Mutating a nanobody against a CULT domain-containing protein

The target is a CULT domain-containing protein from a Deltaproteobacteria bacterium.

Target sequence: MLREDAQQAGGATRADADPVWRCASCGAEVARARDRIPLDGAATRAFVNPEGIEYVVAGFSEAAGCSEVSDPSPYWSWFPGCSWQVSLCRSCSAHLGWRFSGAARFYGLIVDRLTAP

Starting nanobody, numbered sequentially along the chain: QVQLVESGGGLVQAGGSLRLSCAASGRPLSTYDVGWFRQAQGKEREFVATIQSVDGSTYYTNSVKGRFTISRDDATNTVYLQMNSLKPEDTAIYYCAAGEGYGPQGGVDPEEYSYWGQGTQVTVSS

A model of the two together, with the target as the first chain:
């Protein structure tokens, strides 16, 4: 009943065994479940901006469905030593989160704006 | 309080250009992040471009990169959107917005903007 069953399953279940997170707005693939990483030891982190908007953010080591729209900026970064770039859905341009670079390299993606596998 | 008024919209053929203006009264736009958003008929308002107060950096949605340029003129308290190589899919009402948005919170989400203009229609015919 272990992960071995997912690996040994036939072709249809093998395709299903590589789950993806999708853009909630358009359904395009954004990131693979296997690329999910913890943020500061937690599954998600919550950040609140000055307008009171809460972003619940999940970490990913890769997010091929994202497109970055700026050069990296250090201003107001939530992660020490990292610069951020805004990440949009490559297919529909919905705002999905940020790519962080510098001391570490990862994506922080807004959970409400994704569909979990 | 800041009040924003857009102008410069109109009808233009595909491949043409328009320059939108967002004139502000009340407070200097240099103290705000300023964004352009657009809303096509039947769709939600979407991010187009922003210029950030902190360092003047600019961001653009993917479909307008290389064609649109946001700029600010502090002497006239006006933000511009130069739109070149216009396409029919650029047809929308264009809104100017001002707010205290930050990276990494973005400046790309409409909720980050407290002040909005009434909008100006841009129609691109094929």
């Amino acid at each position: 009943m272990l992960r071995e069953d997912a690996q040994q399953a036939g072709g249809a279940t093998r395709a299903d065994a590589d789950p993806v997170w999708r853009c909630a707005s358009c359904g395009a693939e954004v990131a693979r479940a296997r690329d999910r990483i913890p943020l500061d030891g937690a599954a998600t982190r919550a950040f609140v901006n000055p307008e009171g908007i809460e972003y619940v953010v999940a970490g990913f080591s890769e997010a091929a469905g994202c497109s970055e729209v700026s050069d990296p900026s250090p201003y107001w970064s939530w992660f020490p030593g990292c610069s951020w770039q805004v990440s949009l859905c490559r297919s529909c341009s919905a705002h999905l989160g940020w790519r962080f670079s510098g001391a570490a390299r990862f994506y922080g993606l807004i959970v409400d704006r994704l569909t979990a596998p | 309080q800041v009040q924003l008024v857009e102008s410069g919209g109109g009808l233009v053929q595909a491949g043409g250009s328009l320059r939108l203006s967002c004139a502000a009264s009340g407070r200097p736009l240099s103290t705000y992040d300023v964004g352009w958003f657009r809303q096509a008929q039947g769709k939600e308002r979407e991010f187009v471009a922003t210029i950030q107060s902190v360092d003047g950096s600019t961001y653009y949605t993917n479909s307008v990169k290389g064609r649109f340029t946001i700029s600010r003129d502090d002497a006239t308290n006006t933000v511009y959107l130069q739109m070149n190589s216009l396409k029919p899919e650029d047809t929308a009402i264009y809104y100017c917005a001002a707010g205290e948005g930050y990276g990494p919170q973005g400046g790309v989400d409409p909720e980050e903007y407290s002040y909005w203009g009434q909008g100006t229609q841009v129609t691109v015919s094929s």

Every structure and binding outcome here comes from a computed prediction, not a measurement.

1. Problem: With the starting nanobody as the template, is V54P likely to hurt the interaction? Solution: Yes, predicted binding weakens, so the template stays. Val54 in the binder's CDR2 rests against target Tyr75, whereas the proline variant cannot be placed reliably. Proline may fit that ring less well or restrict the loop's backbone.

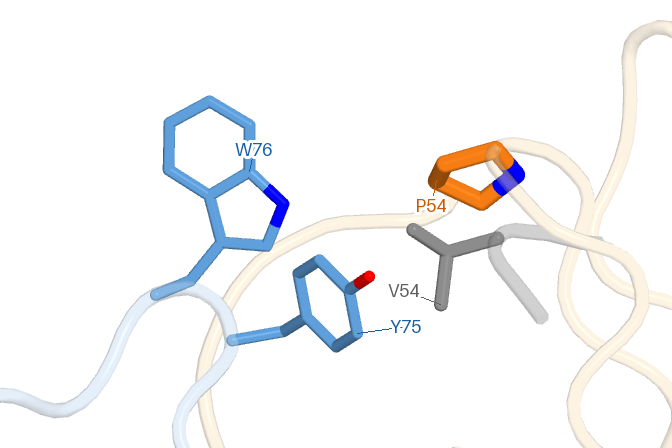
V54P with target Tyr75 and Trp76, showing the old side chain in gray, the new one in orange and target residues in blue. Throughout, dashed lines are the polar contacts of just the one model drawn; the text counts only contacts that most of the models share.

2. Problem: Assess whether V54L is likely to gain or lose affinity. Solution: It is predicted to lose affinity and is dropped. Leucine preserves the hydrophobic character facing target Tyr75, yet gives no dependable binding geometry. Together with the proline result, this suggests that valine's compact, branched shape matters.

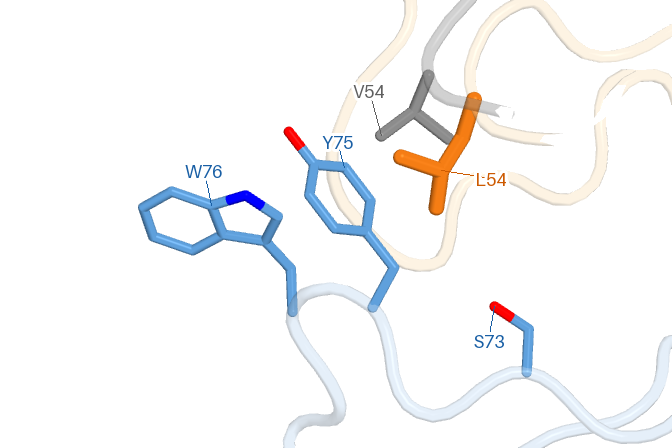
V54L beside target Ser73, Tyr75 and Trp76.

3. Problem: State whether G106L is favourable or unfavourable for binding. Solution: Strongly unfavourable in the prediction, so glycine stays. Gly106 in CDR3 only grazes target Val86 and Trp98, and with leucine the complex becomes uncertain. Although these neighbours are hydrophobic, there may be no room for a side chain.

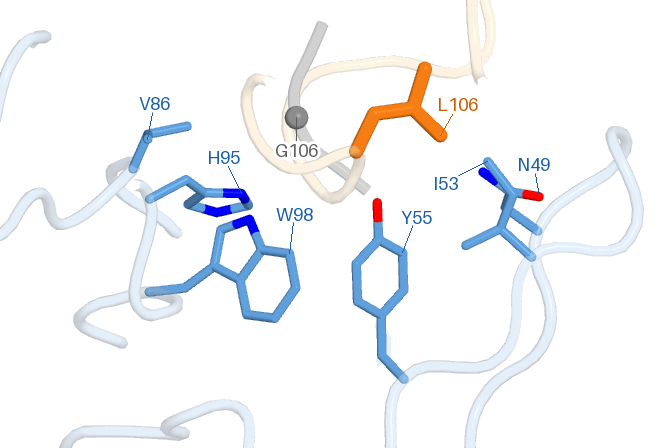
G106L laid onto the template's pose, with target residues including Val86, His95 and Trp98.

4. Problem: Is V108L likely to hurt the interaction? Solution: Yes, modelled binding is far worse, and valine is retained. Val108 in CDR3 nestles against target Val86 and His95, while no reliable arrangement emerges for leucine. The longer side chain may overfill a snug site.

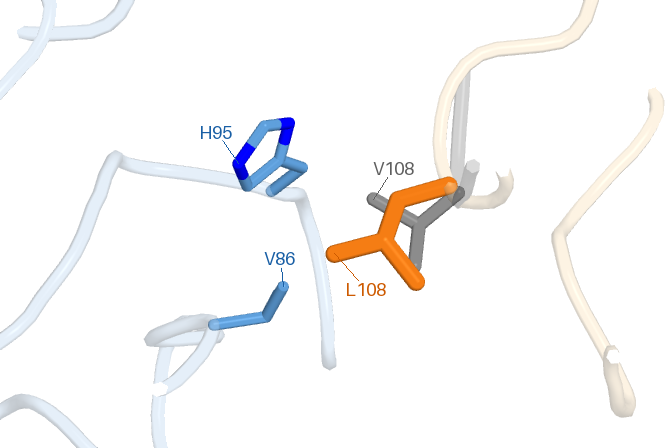
V108L laid onto the template's pose beside target Val86 and His95.

5. Problem: Assess whether E111Q should gain or lose affinity. Solution: A loss is predicted, and the template is unchanged. Glu111 in CDR3 lies against target Ile53, but the glutamine variant's placement is uncertain. Since the two side chains are similar in size, the negative charge probably matters, perhaps by attracting nearby target Arg113.

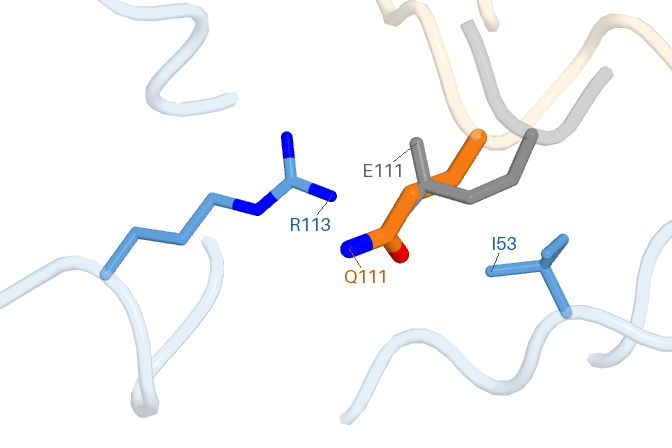
E111Q with target Ile53 and Arg113.

6. Problem: Is Y102G favourable or unfavourable for binding? Solution: It is predicted to be favourable, and this variant becomes the template. Tyr102 in CDR3 leans on target Pro50 and Trp76, whereas glycine only brushes them and Asn49. Binder Gln105 also loses its packing against target Asn49. These losses do not explain the gain, though a more flexible loop might settle more comfortably.

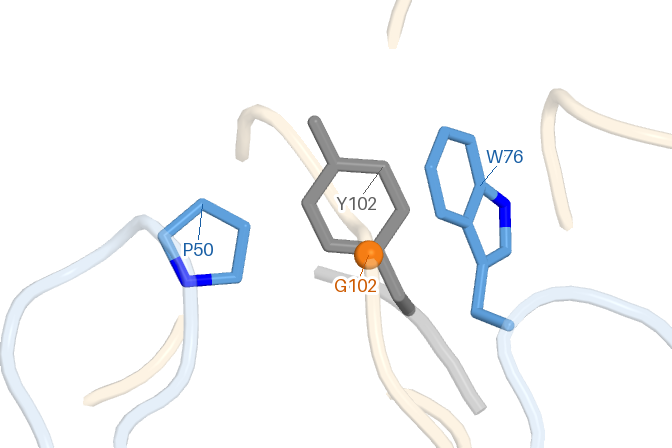
Y102G beside target Pro50 and Trp76.

7. Problem: Would you expect Y59V to hurt the interaction? Solution: No, it is predicted to help, and it joins Y102G in the template. By this round, Tyr59 in CDR2 packs only against target Ser70, while valine meets both Val69 and Ser70. A compact hydrophobic side chain seems to suit this patch better than a large ring.

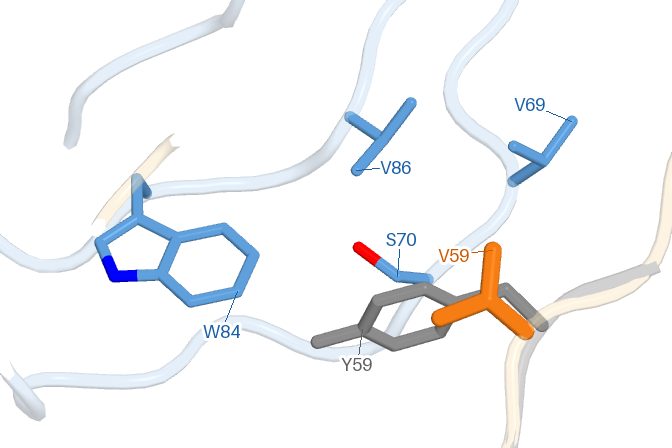
Y59V with target Val69, Ser70, Trp84 and Val86.

8. Problem: Assess whether G103P is likely to gain or lose affinity. Solution: Neither; predicted affinity holds, and the mutation is not adopted. Gly103 in CDR3 skims target Tyr75, Trp76 and Trp84, while proline sits against Pro50 and Trp76. The added packing may be offset by the constraint on the backbone.

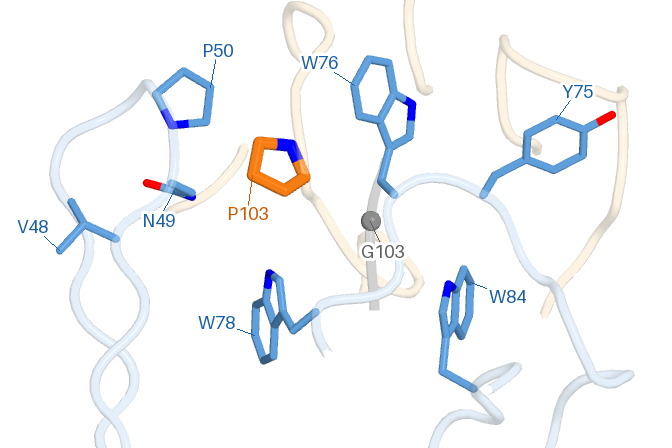
G103P among target residues including Pro50, Tyr75, Trp76 and Trp84.

9. Problem: State whether Q52Y is favourable or unfavourable. Solution: It looks neutral in the prediction, so the template stands. Gln52 in CDR2 has only glancing contact with target Trp84, and tyrosine merely grazes Trp84 and Val86. Binder Gln105 gains packing against target Trp84 and takes over from binder Pro104 in making a backbone hydrogen bond to target Trp98. The new ring apparently adds little.

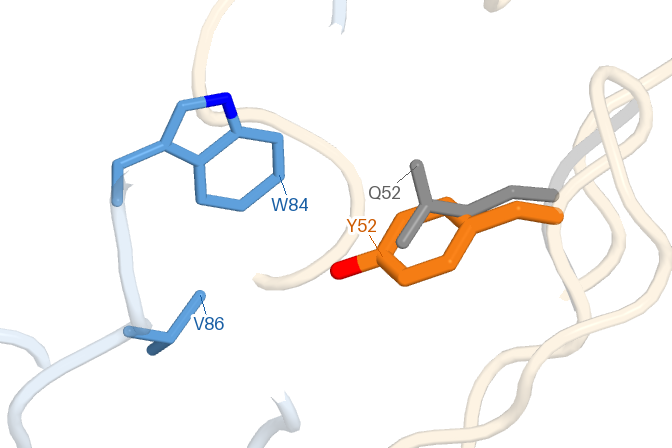
Q52Y beside target Trp84 and Val86.

10. Problem: Is G103S likely to hurt the interaction? Solution: Yes, predicted binding falls sharply, and glycine is kept. Light contacts with target Tyr75, Trp76 and Trp84 give way to a faint one with Asn49, and the nanobody shifts. Its framework Lys43 now meets target Ser91, Cys92 and Ser93, but its Val54 leaves target Tyr75 and its Val59 leaves target Val69 and Ser70. Since proline is tolerated here, a polar hydroxyl among aromatic rings is a likelier cause than size alone.

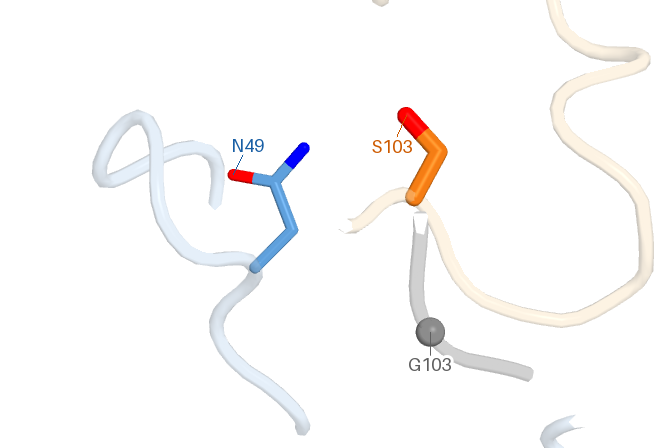
G103S near target Asn49, with the template laid onto the new pose.

11. Problem: Is the G101Y variant likely to gain or lose affinity? Solution: It is expected to lose affinity and is set aside. Gly101 in CDR3 brushes target Pro50 and Glu51, and tyrosine presses against Pro50. Binder Pro104 cedes its contacts with target Trp78 and Trp98 to binder Gln105, which also hydrogen-bonds to the backbone of target Trp76. This rearrangement may cost more than the ring contributes.

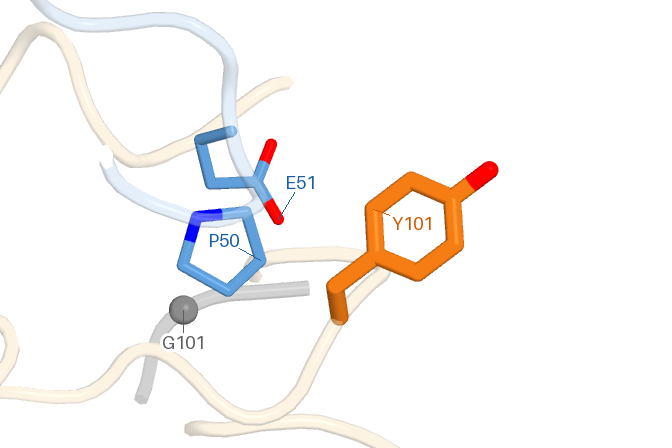
G101Y near target Pro50 and Glu51, with the template laid onto the new pose.

12. Problem: State whether D109F is favourable or unfavourable. Solution: The prediction is strongly unfavourable, so aspartate remains. Asp109 in CDR3 hydrogen-bonds to target Tyr55 and His95, rests against that histidine and forms a salt bridge with target Arg113. The variant has no trustworthy placement, probably because phenylalanine can supply neither the hydrogen bonds nor the charge.

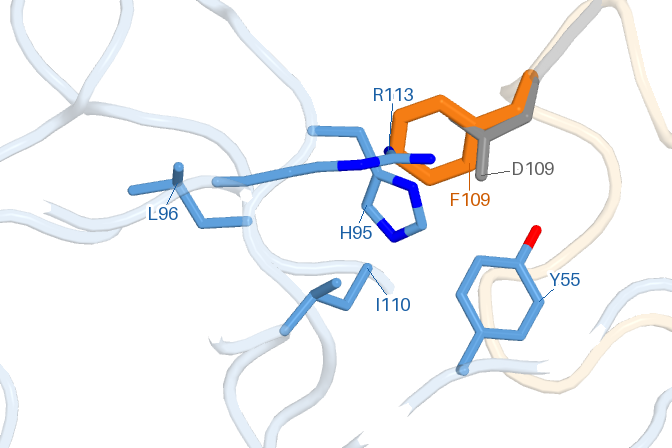
D109F laid onto the template's pose, with target residues including Tyr55, His95 and Arg113.

13. Problem: Would E100P be likely to hurt the interaction? Solution: Yes, computed binding is much weaker, and the mutation is discarded. Glu100 in CDR3 lies against target Glu51 and hydrogen-bonds to it through the binder's backbone. Proline keeps the packing but loses the bond, plausibly because it has no backbone NH to donate.

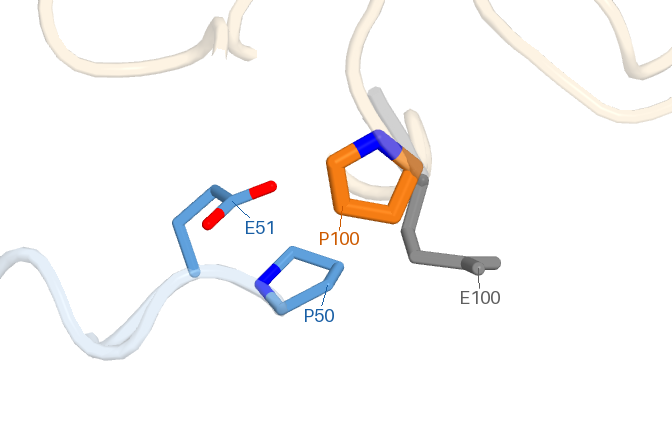
E100P beside target Pro50 and Glu51.

14. Problem: Assess whether P104R is likely to gain or lose affinity. Solution: A large gain is predicted, and the mutation enters the template. Pro104 in CDR3 sits among target Trp76, Trp78 and Trp84, with a backbone hydrogen bond to Trp98. Arginine instead forms a salt bridge with target Glu51, which loses its hydrogen bond to binder Glu100. Binder Gln105 now packs against target Trp78 and hydrogen-bonds to its backbone, while binder Val59 reaches target Val86. The gain probably combines charge pairing with glutamine taking over at the tryptophans.

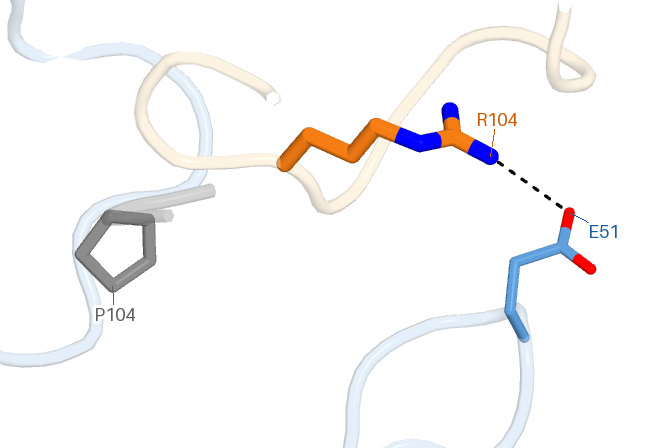
P104R with target Glu51, with the earlier template laid onto the new pose.

15. Problem: Is G106S favourable or unfavourable for binding? Solution: Highly unfavourable as modelled, so the template is kept. Binder Gly106 now skims target Trp84 and Val86. Serine presses against target Trp98, and neighbouring binder Gln105 loses its backbone hydrogen bond to that residue. As with leucine, the site may lack space, or the loop may need a turn that only glycine makes easily.

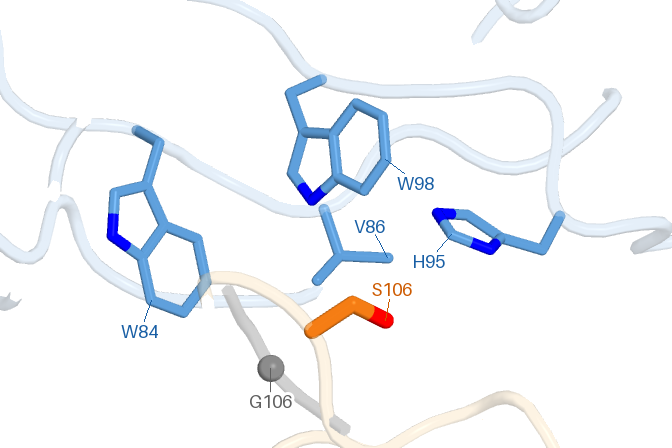
G106S among target Trp84, Val86, His95 and Trp98.

16. Problem: Is S114R likely to hurt the interaction? Solution: No, predicted binding stays about the same, and serine is retained. Ser114 in CDR3 hydrogen-bonds to target Glu51, while arginine hardly contacts it. General charge attraction may compensate for the lost bond.

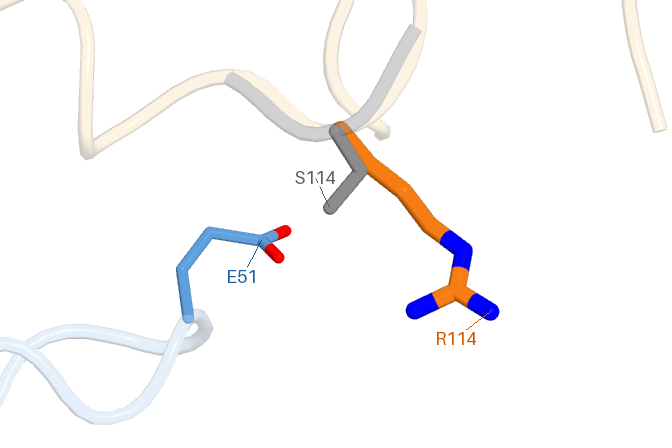
S114R beside target Glu51.

The best design carries Y59V, Y102G and P104R and is predicted to bind far better than the starting nanobody, with a confidently modelled interface.

Final sequence: QVQLVESGGGLVQAGGSLRLSCAASGRPLSTYDVGWFRQAQGKEREFVATIQSVDGSTVYTNSVKGRFTISRDDATNTVYLQMNSLKPEDTAIYYCAAGEGGGRQGGVDPEEYSYWGQGTQVTVSS

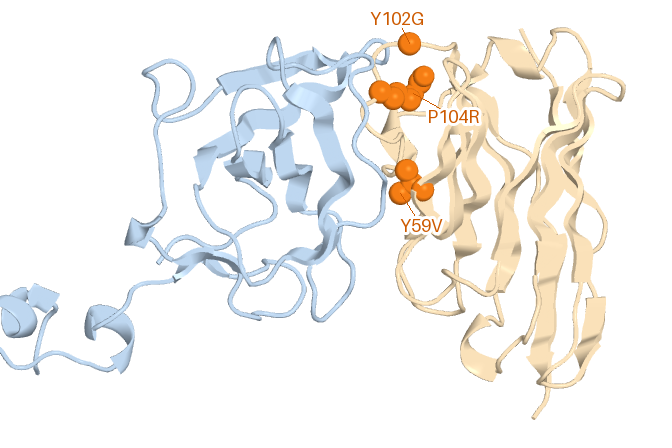
The whole final complex, with the target in pale blue, the binder in pale orange and the side chains that differ from the start as orange spheres.

The predictions favour a binder whose CDR3 complements the target's charges and engages its tryptophans. Arginine at binder position 104 pairs with target Glu51, while glutamine at 105 lies against target Trp78, Trp84 and Trp98. Acidic side chains suit binder positions 109 and 111: both form salt bridges with target Arg113 in the final model, and Asp109 also hydrogen-bonds to target Tyr55 and His95. Binder Glu112 adds hydrogen bonds to target Asn49 and Tyr55, although neither it nor Gln105 is tested by mutation.

For packing, the predictions favour compact valines at binder positions 54, 59 and 108, facing target Tyr75, Val69 and Val86 respectively. They also favour glycine over tyrosine at binder positions 101 and 102, glycine or proline at 103, and glycine at 106. They argue against leucine at 54 or 108, proline at 54 or 100, serine at 103, even a small side chain at 106, and removing the negative charge at 109 or 111.